The target was Dps, the bacterial DNA starvation/stationary phase protection protein.

Target sequence: MFDTRNDLPANVRTQVIELLNARLADAIDLGTQTKHAHWNVKGPNFIALHELFDQVAEHLEDHIDTIAERVTALGGTARGTLAAVARATTLRARCTPKHERRGSAHR

Starting minibinder: MKYLKKNIKRFIRENEELYDALEELYEENEEVDSEDRYILKRIIDDVDGPIDDMTTELRRVIRLAKDDDDDDDDDEDAEDEEDQ

Every structure and binding effect here was computed and would need confirming by experiment.

## Variant 1

Should p.Leu64Lys and p.Asp68Arg be adopted, the prediction ran, the target would be held more weakly. Arg68 traded contact with target Asn45 for a backbone hydrogen bond to target Lys42. Lys64 put a charge beside target Leu49 and Leu52, perhaps an awkward fit. The starting design remained the incumbent.

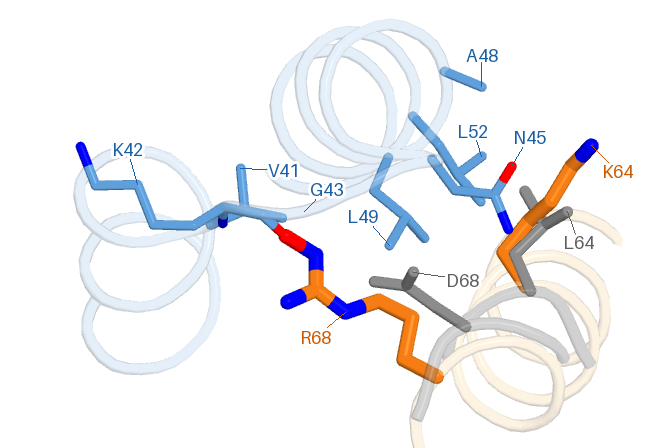
Edits p.Leu64Lys and p.Asp68Arg near target Lys42, Asn45, Leu49 and Leu52, with old side chains gray, new ones orange and target residues blue. Only one of the repeated predictions is pictured each time, with dashes for its possible hydrogen bonds; the text follows the consensus of the predictions, so the two can differ.

## Variant 2

With p.Lys6Asn, p.Asp33Leu and p.Asp77Leu, predicted binding came out weaker than the incumbent's. Binder positions 6 and 77 had no stable contact before or after, and loop position 33 only grazed the target, so the contacts left this loss unexplained.

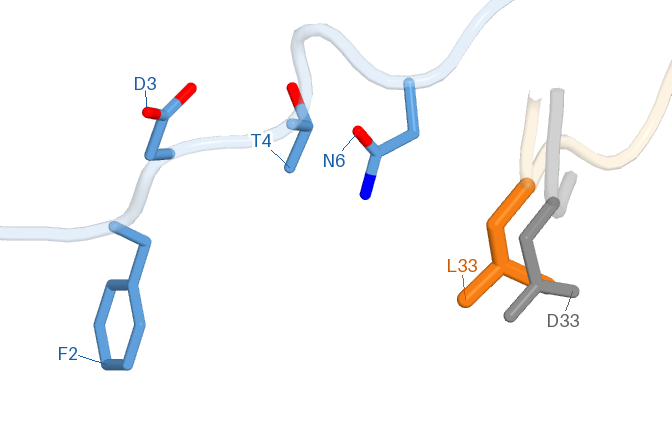
Edit p.Asp33Leu near target Phe2, Asp3, Thr4 and Asn6.

## Variant 3

For p.Glu14Ser, p.Ala21Tyr and p.Asp53Gln, modelled affinity was seemingly higher, making this the incumbent. On the first helix, Ser14 gave up a salt bridge to target Arg23, while the larger Tyr21 lay against target Leu19 and hydrogen-bonded to Gln15. On the second, Gln53 reached target His59. Together, the new contacts may have outweighed the lost bridge.

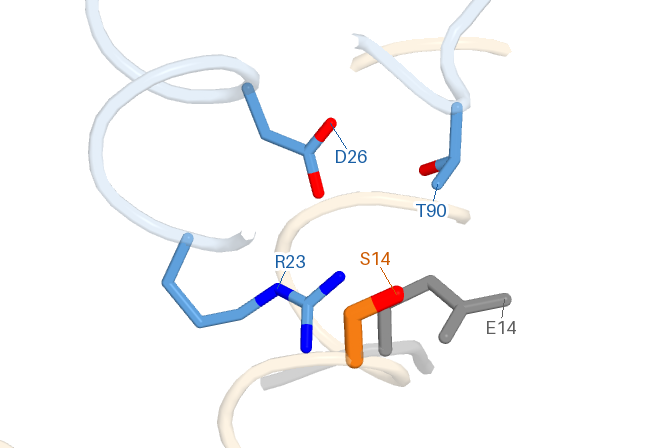
Edit p.Glu14Ser near target Arg23, Asp26 and Thr90.

## Variant 4

Here's what p.Glu57Asp and p.Asp68Asn did: they raised predicted affinity, and both were carried forward. The shorter Asp57 lost target Leu52 but kept its hydrogen bond to His59. Position 68, previously touching only target Pro44, now hydrogen-bonded to the backbone of Lys42 and Asn45. An amide can both donate and accept hydrogen bonds, which plausibly suited that loop.

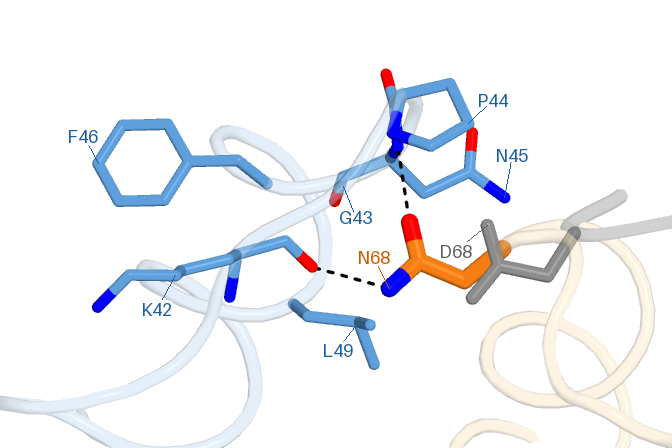
Edit p.Asp68Asn beside the target loop from Lys42 to Asn45.

## Variant 5

When we put in p.Leu4Val, p.Asp46Asn and p.Arg60Lys, computed affinity fell. The smaller Val4 kept target Phe53 but lost Gln33 and Thr34. Asn46 reduced a salt bridge with target Arg70 to a hydrogen bond, and Lys60 lost the bond to target Gln55. Any of these could have contributed.

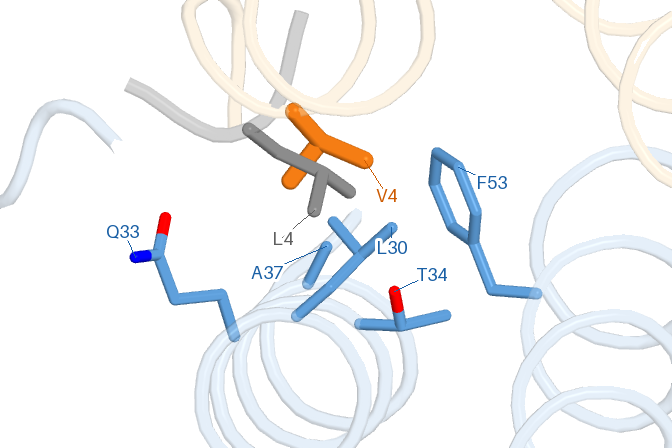
Edit p.Leu4Val near target Gln33, Thr34 and Phe53.

## Variant 6

If p.Tyr3Phe and p.Ile43Arg were made, the prediction said, binding would probably be severely compromised. Phe3 lost target Ala93. Ile43 had nestled against target Leu20, Arg70 and Leu74, whereas arginine touched only Arg70. Placing a positive charge by a greasy patch and another arginine was the likelier problem.

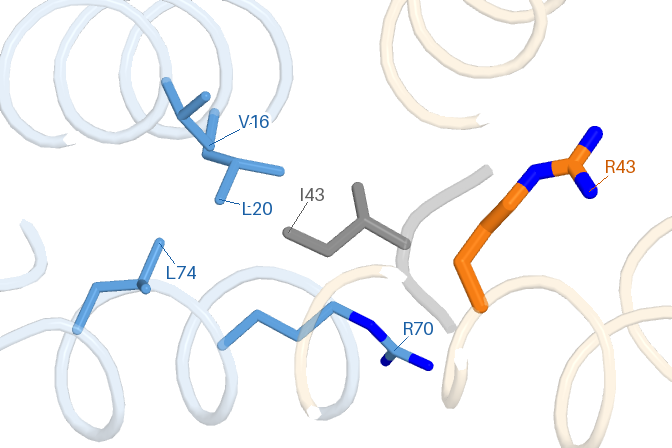
Edit p.Ile43Arg near target Leu20, Arg70 and Leu74.

## Variant 7

Should p.Tyr3Lys, p.Arg10Tyr and p.Ser14Val be adopted, the target was expected to be held about equally tightly, so the incumbent stayed. Tyr10 preserved contact with target Thr90 and Leu91, and Val14 with target Arg23. Lys3 lost target Ala93, suggesting that contact was dispensable.

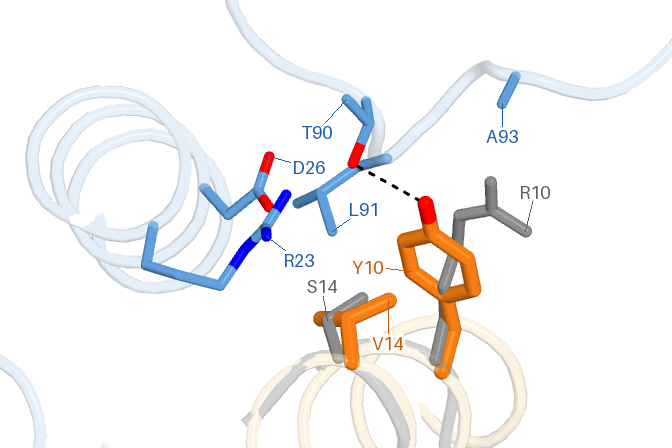
Edits p.Arg10Tyr and p.Ser14Val near target Arg23, Thr90 and Leu91.

## Variant 8

With p.Tyr3Glu, p.Asn15Phe and p.Arg60Ile, modelled binding came out about equal to the incumbent's. Glu3 gained a salt bridge to target Arg94, Phe15 exchanged a hydrogen bond to target His63 for packing against Arg23 and Ile67, and Ile60 lost the bond to target Gln55. Gains and losses may have cancelled, and nothing was kept.

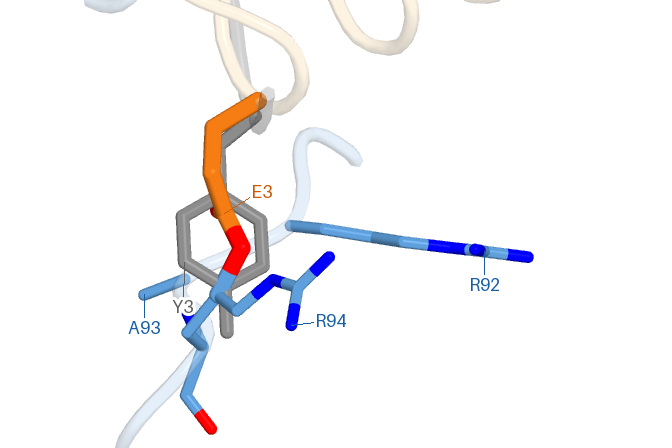
Edit p.Tyr3Glu near target Arg92, Ala93 and Arg94.

## Variant 9

For p.Asp36Ile and p.Ile43Glu, predicted affinity was seemingly far lower. The binder shifted, and Ile36 touched target Pro9 and Val12, losing aspartate's hydrogen bond to the Leu8 backbone. Glu43 formed a salt bridge with target Arg70 but lost Leu74. Pairing the charge evidently did not rescue the combination.

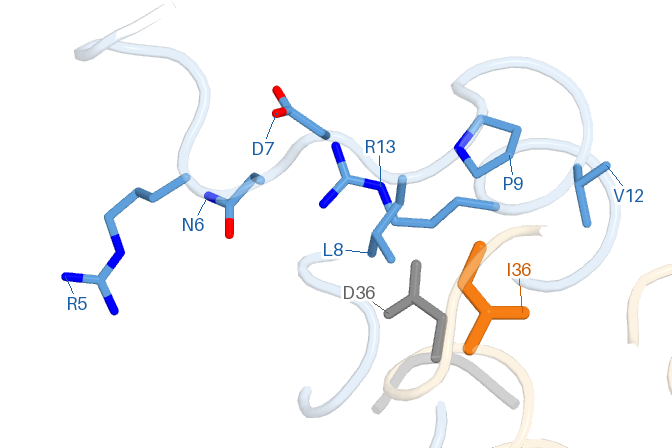
Edit p.Asp36Ile near target Leu8, Pro9 and Val12.

## Variant 10

Here's what p.Ile43Trp and p.Asp80Tyr did: they sharply lowered computed affinity. Position 80, in the binder's tail, had no lasting contact either way. Trp43 touched target Arg70 but lost Leu20 and Leu74, so being hydrophobic was apparently insufficient without the right shape.

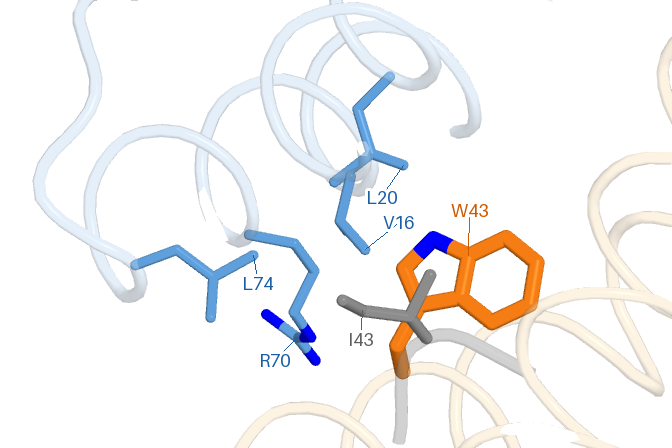
Edit p.Ile43Trp near target Leu20, Arg70 and Leu74.

## Variant 11

When we put in p.Ile43Thr and p.Asp57Glu, predicted affinity fell. Glu57 regained target Leu52 and still bonded to His59. Thr43, branched like isoleucine but smaller and polar, lost target Leu20 and Leu74. That again implicated position 43, although reversing the earlier edit at 57 may also have mattered.

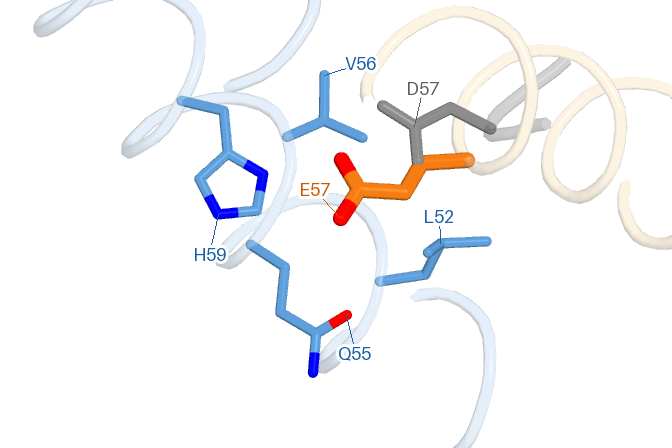
Edit p.Asp57Glu near target Leu52, Val56 and His59.

## Variant 12

If p.Asp36Tyr, p.Gln53Lys and p.Val61Phe were made, modelled binding would probably be little changed, and the incumbent stood. Tyr36 replaced a backbone hydrogen bond with packing against target Leu8, Arg13 and Leu74. Lys53 still touched target His59, and Phe61 added target Leu49. Aspartate therefore looked replaceable at 36.

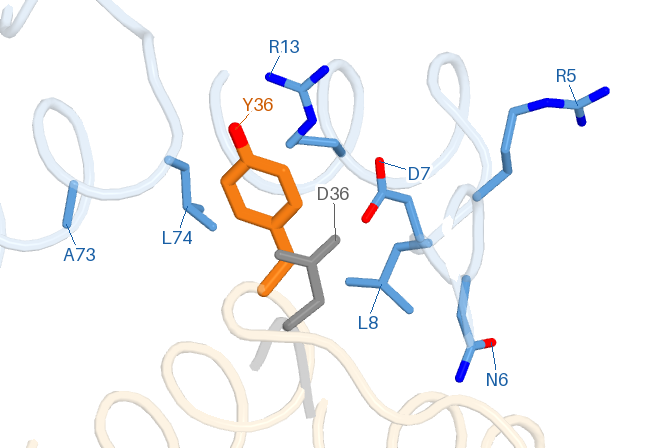
Edit p.Asp36Tyr near target Leu8, Arg13 and Leu74.

## Variant 13

Should p.Phe11Asp and p.Asp67Ala be adopted, the predicted grip would be about as tight, so neither was kept. Phe11 had covered target Asp26, Ala27, Leu30, Leu60 and His63. Asp11 lost most of that packing and sat near like-charged Asp26, though a new salt bridge to target Arg23 perhaps compensated. Position 67 only brushed the target throughout.

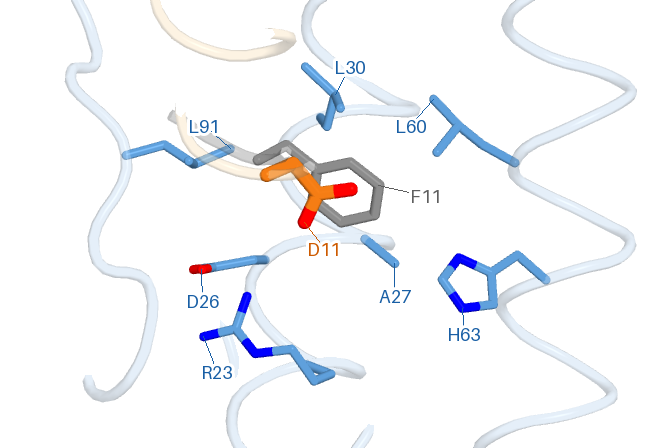
Edit p.Phe11Asp near target Arg23, Asp26, Leu30 and Leu60.

## Variant 14

With p.Leu64Ala and p.Glu79Asp, computed binding came out level with the incumbent, which stayed. Ala64 lost target Ala48 but kept Leu49 and a backbone hydrogen bond to Asn45, suggesting that bulk was optional there. In the tail, Asp79 lost target Arg94.

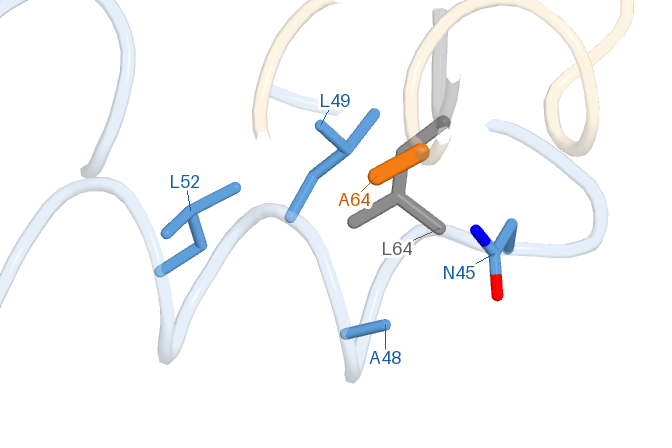
Edit p.Leu64Ala near target Asn45, Ala48 and Leu49.

## Variant 15

For p.Asn7Asp, p.Tyr21Leu and p.Asn68Tyr, predicted affinity was seemingly lower. Asp7 lost its hydrogen bond to target Gln33 and its contacts with Leu91, bonding instead to the Arg92 backbone. Leu21 could not bond to target Gln15. Tyr68 spread over the target's loop but lost the bond to Asn45. The added packing apparently could not offset these losses.

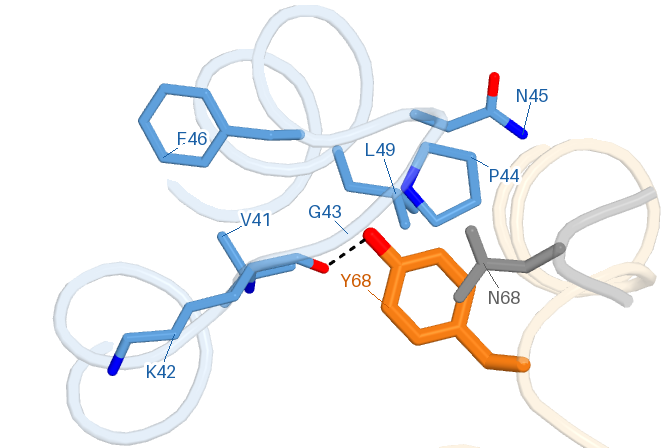
Edit p.Asn68Tyr beside target Val41 to Phe46, with the old binder overlaid on the new pose.

## Variant 16

Here's what p.Tyr3Glu, p.Ser14Val and p.Asp33Lys did: they left modelled affinity about unchanged, and the incumbent in place. This time Glu3 found no stable partner, so its earlier salt bridge looked unreliable. Val14 still touched target Arg23, and Lys33 merely skimmed target Asp3 and Asn6.

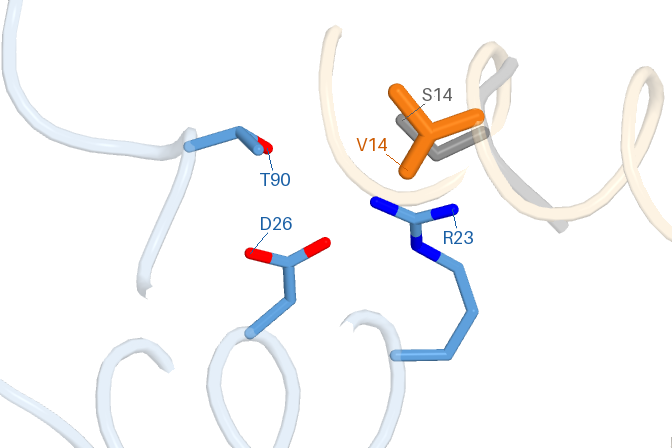
Edit p.Ser14Val near target Arg23, Asp26 and Thr90.

## Variant 17

When we put in p.Glu79Ala and p.Glu81Ala, predicted affinity held, as did the incumbent. Ala79 lost target Arg94, while position 81 had no persistent contact before or after. These tail charges appeared to contribute little.

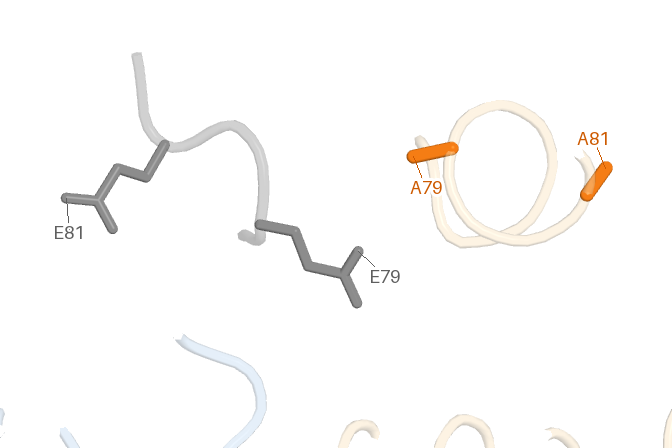
Edits p.Glu79Ala and p.Glu81Ala, with the old binder overlaid on the new pose and no target residue close enough to draw.

## Variant 18

If p.Ile8Met, p.Pro50Ile and p.Ile62Val were made, computed binding would probably be improved, and this became the incumbent. Met8 kept contact with target Leu30, and position 62 stayed off the interface. Ile50 added target Ile67 to proline's contact with His63, while binder Gln53 gained a hydrogen bond to that histidine. Removing a proline may also have steadied the second helix, though no variant isolated that edit.

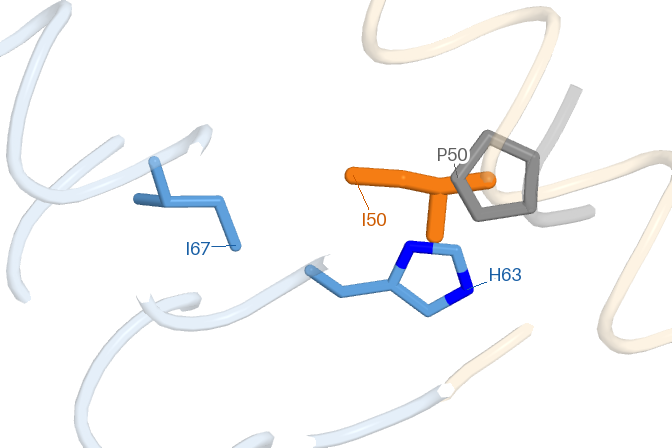
Edit p.Pro50Ile near target His63 and Ile67.

## What the target wanted

The best design combined variants 3, 4 and 18, and was predicted to bind far better than the start.

Final sequence: MKYLKKNMKRFIRSNEELYDYLEELYEENEEVDSEDRYILKRIIDDVDGIIDQMTTDLRRVVRLAKDNDDDDDDDEDAEDEEDQ

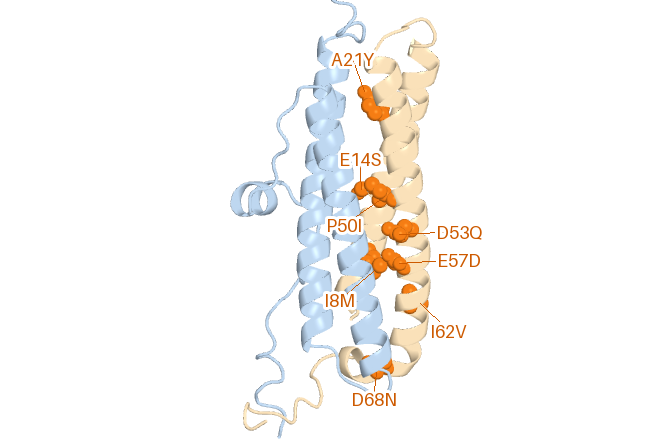
The final complex, with the target pale blue, the binder pale orange and side chains differing from the start as orange spheres.

The predictions favored two helices laying nonpolar side chains along the target. The clearest preference was for binder Ile43 against target Leu20, Arg70 and Leu74. Every variant with a charged, bulky or small polar replacement lost Leu74 and fared worse, although each carried another edit. Binder Leu4 and Val61 at target Phe53, Met8 at Leu30, and Ile50 at Ile67 extended that packing.

Around it, the favored design placed hydrogen-bonding groups: binder Asn7 at target Gln33, Tyr21 at Gln15, Gln53 at His63, Asp57 at His59, and Asn68 at the backbone of Lys42 and Asn45. Binder Asp46 paired its charge with target Arg70. Because edits came in groups, their individual worth remained an inference.

Binder positions 3, 10, 14, 79 and 81 looked tolerant, as, surprisingly, did Phe11. Above all, the predictions argued against replacing Ile43 and, more tentatively, against shortening Leu4, neutralizing Asp46 or putting a large side chain at 68.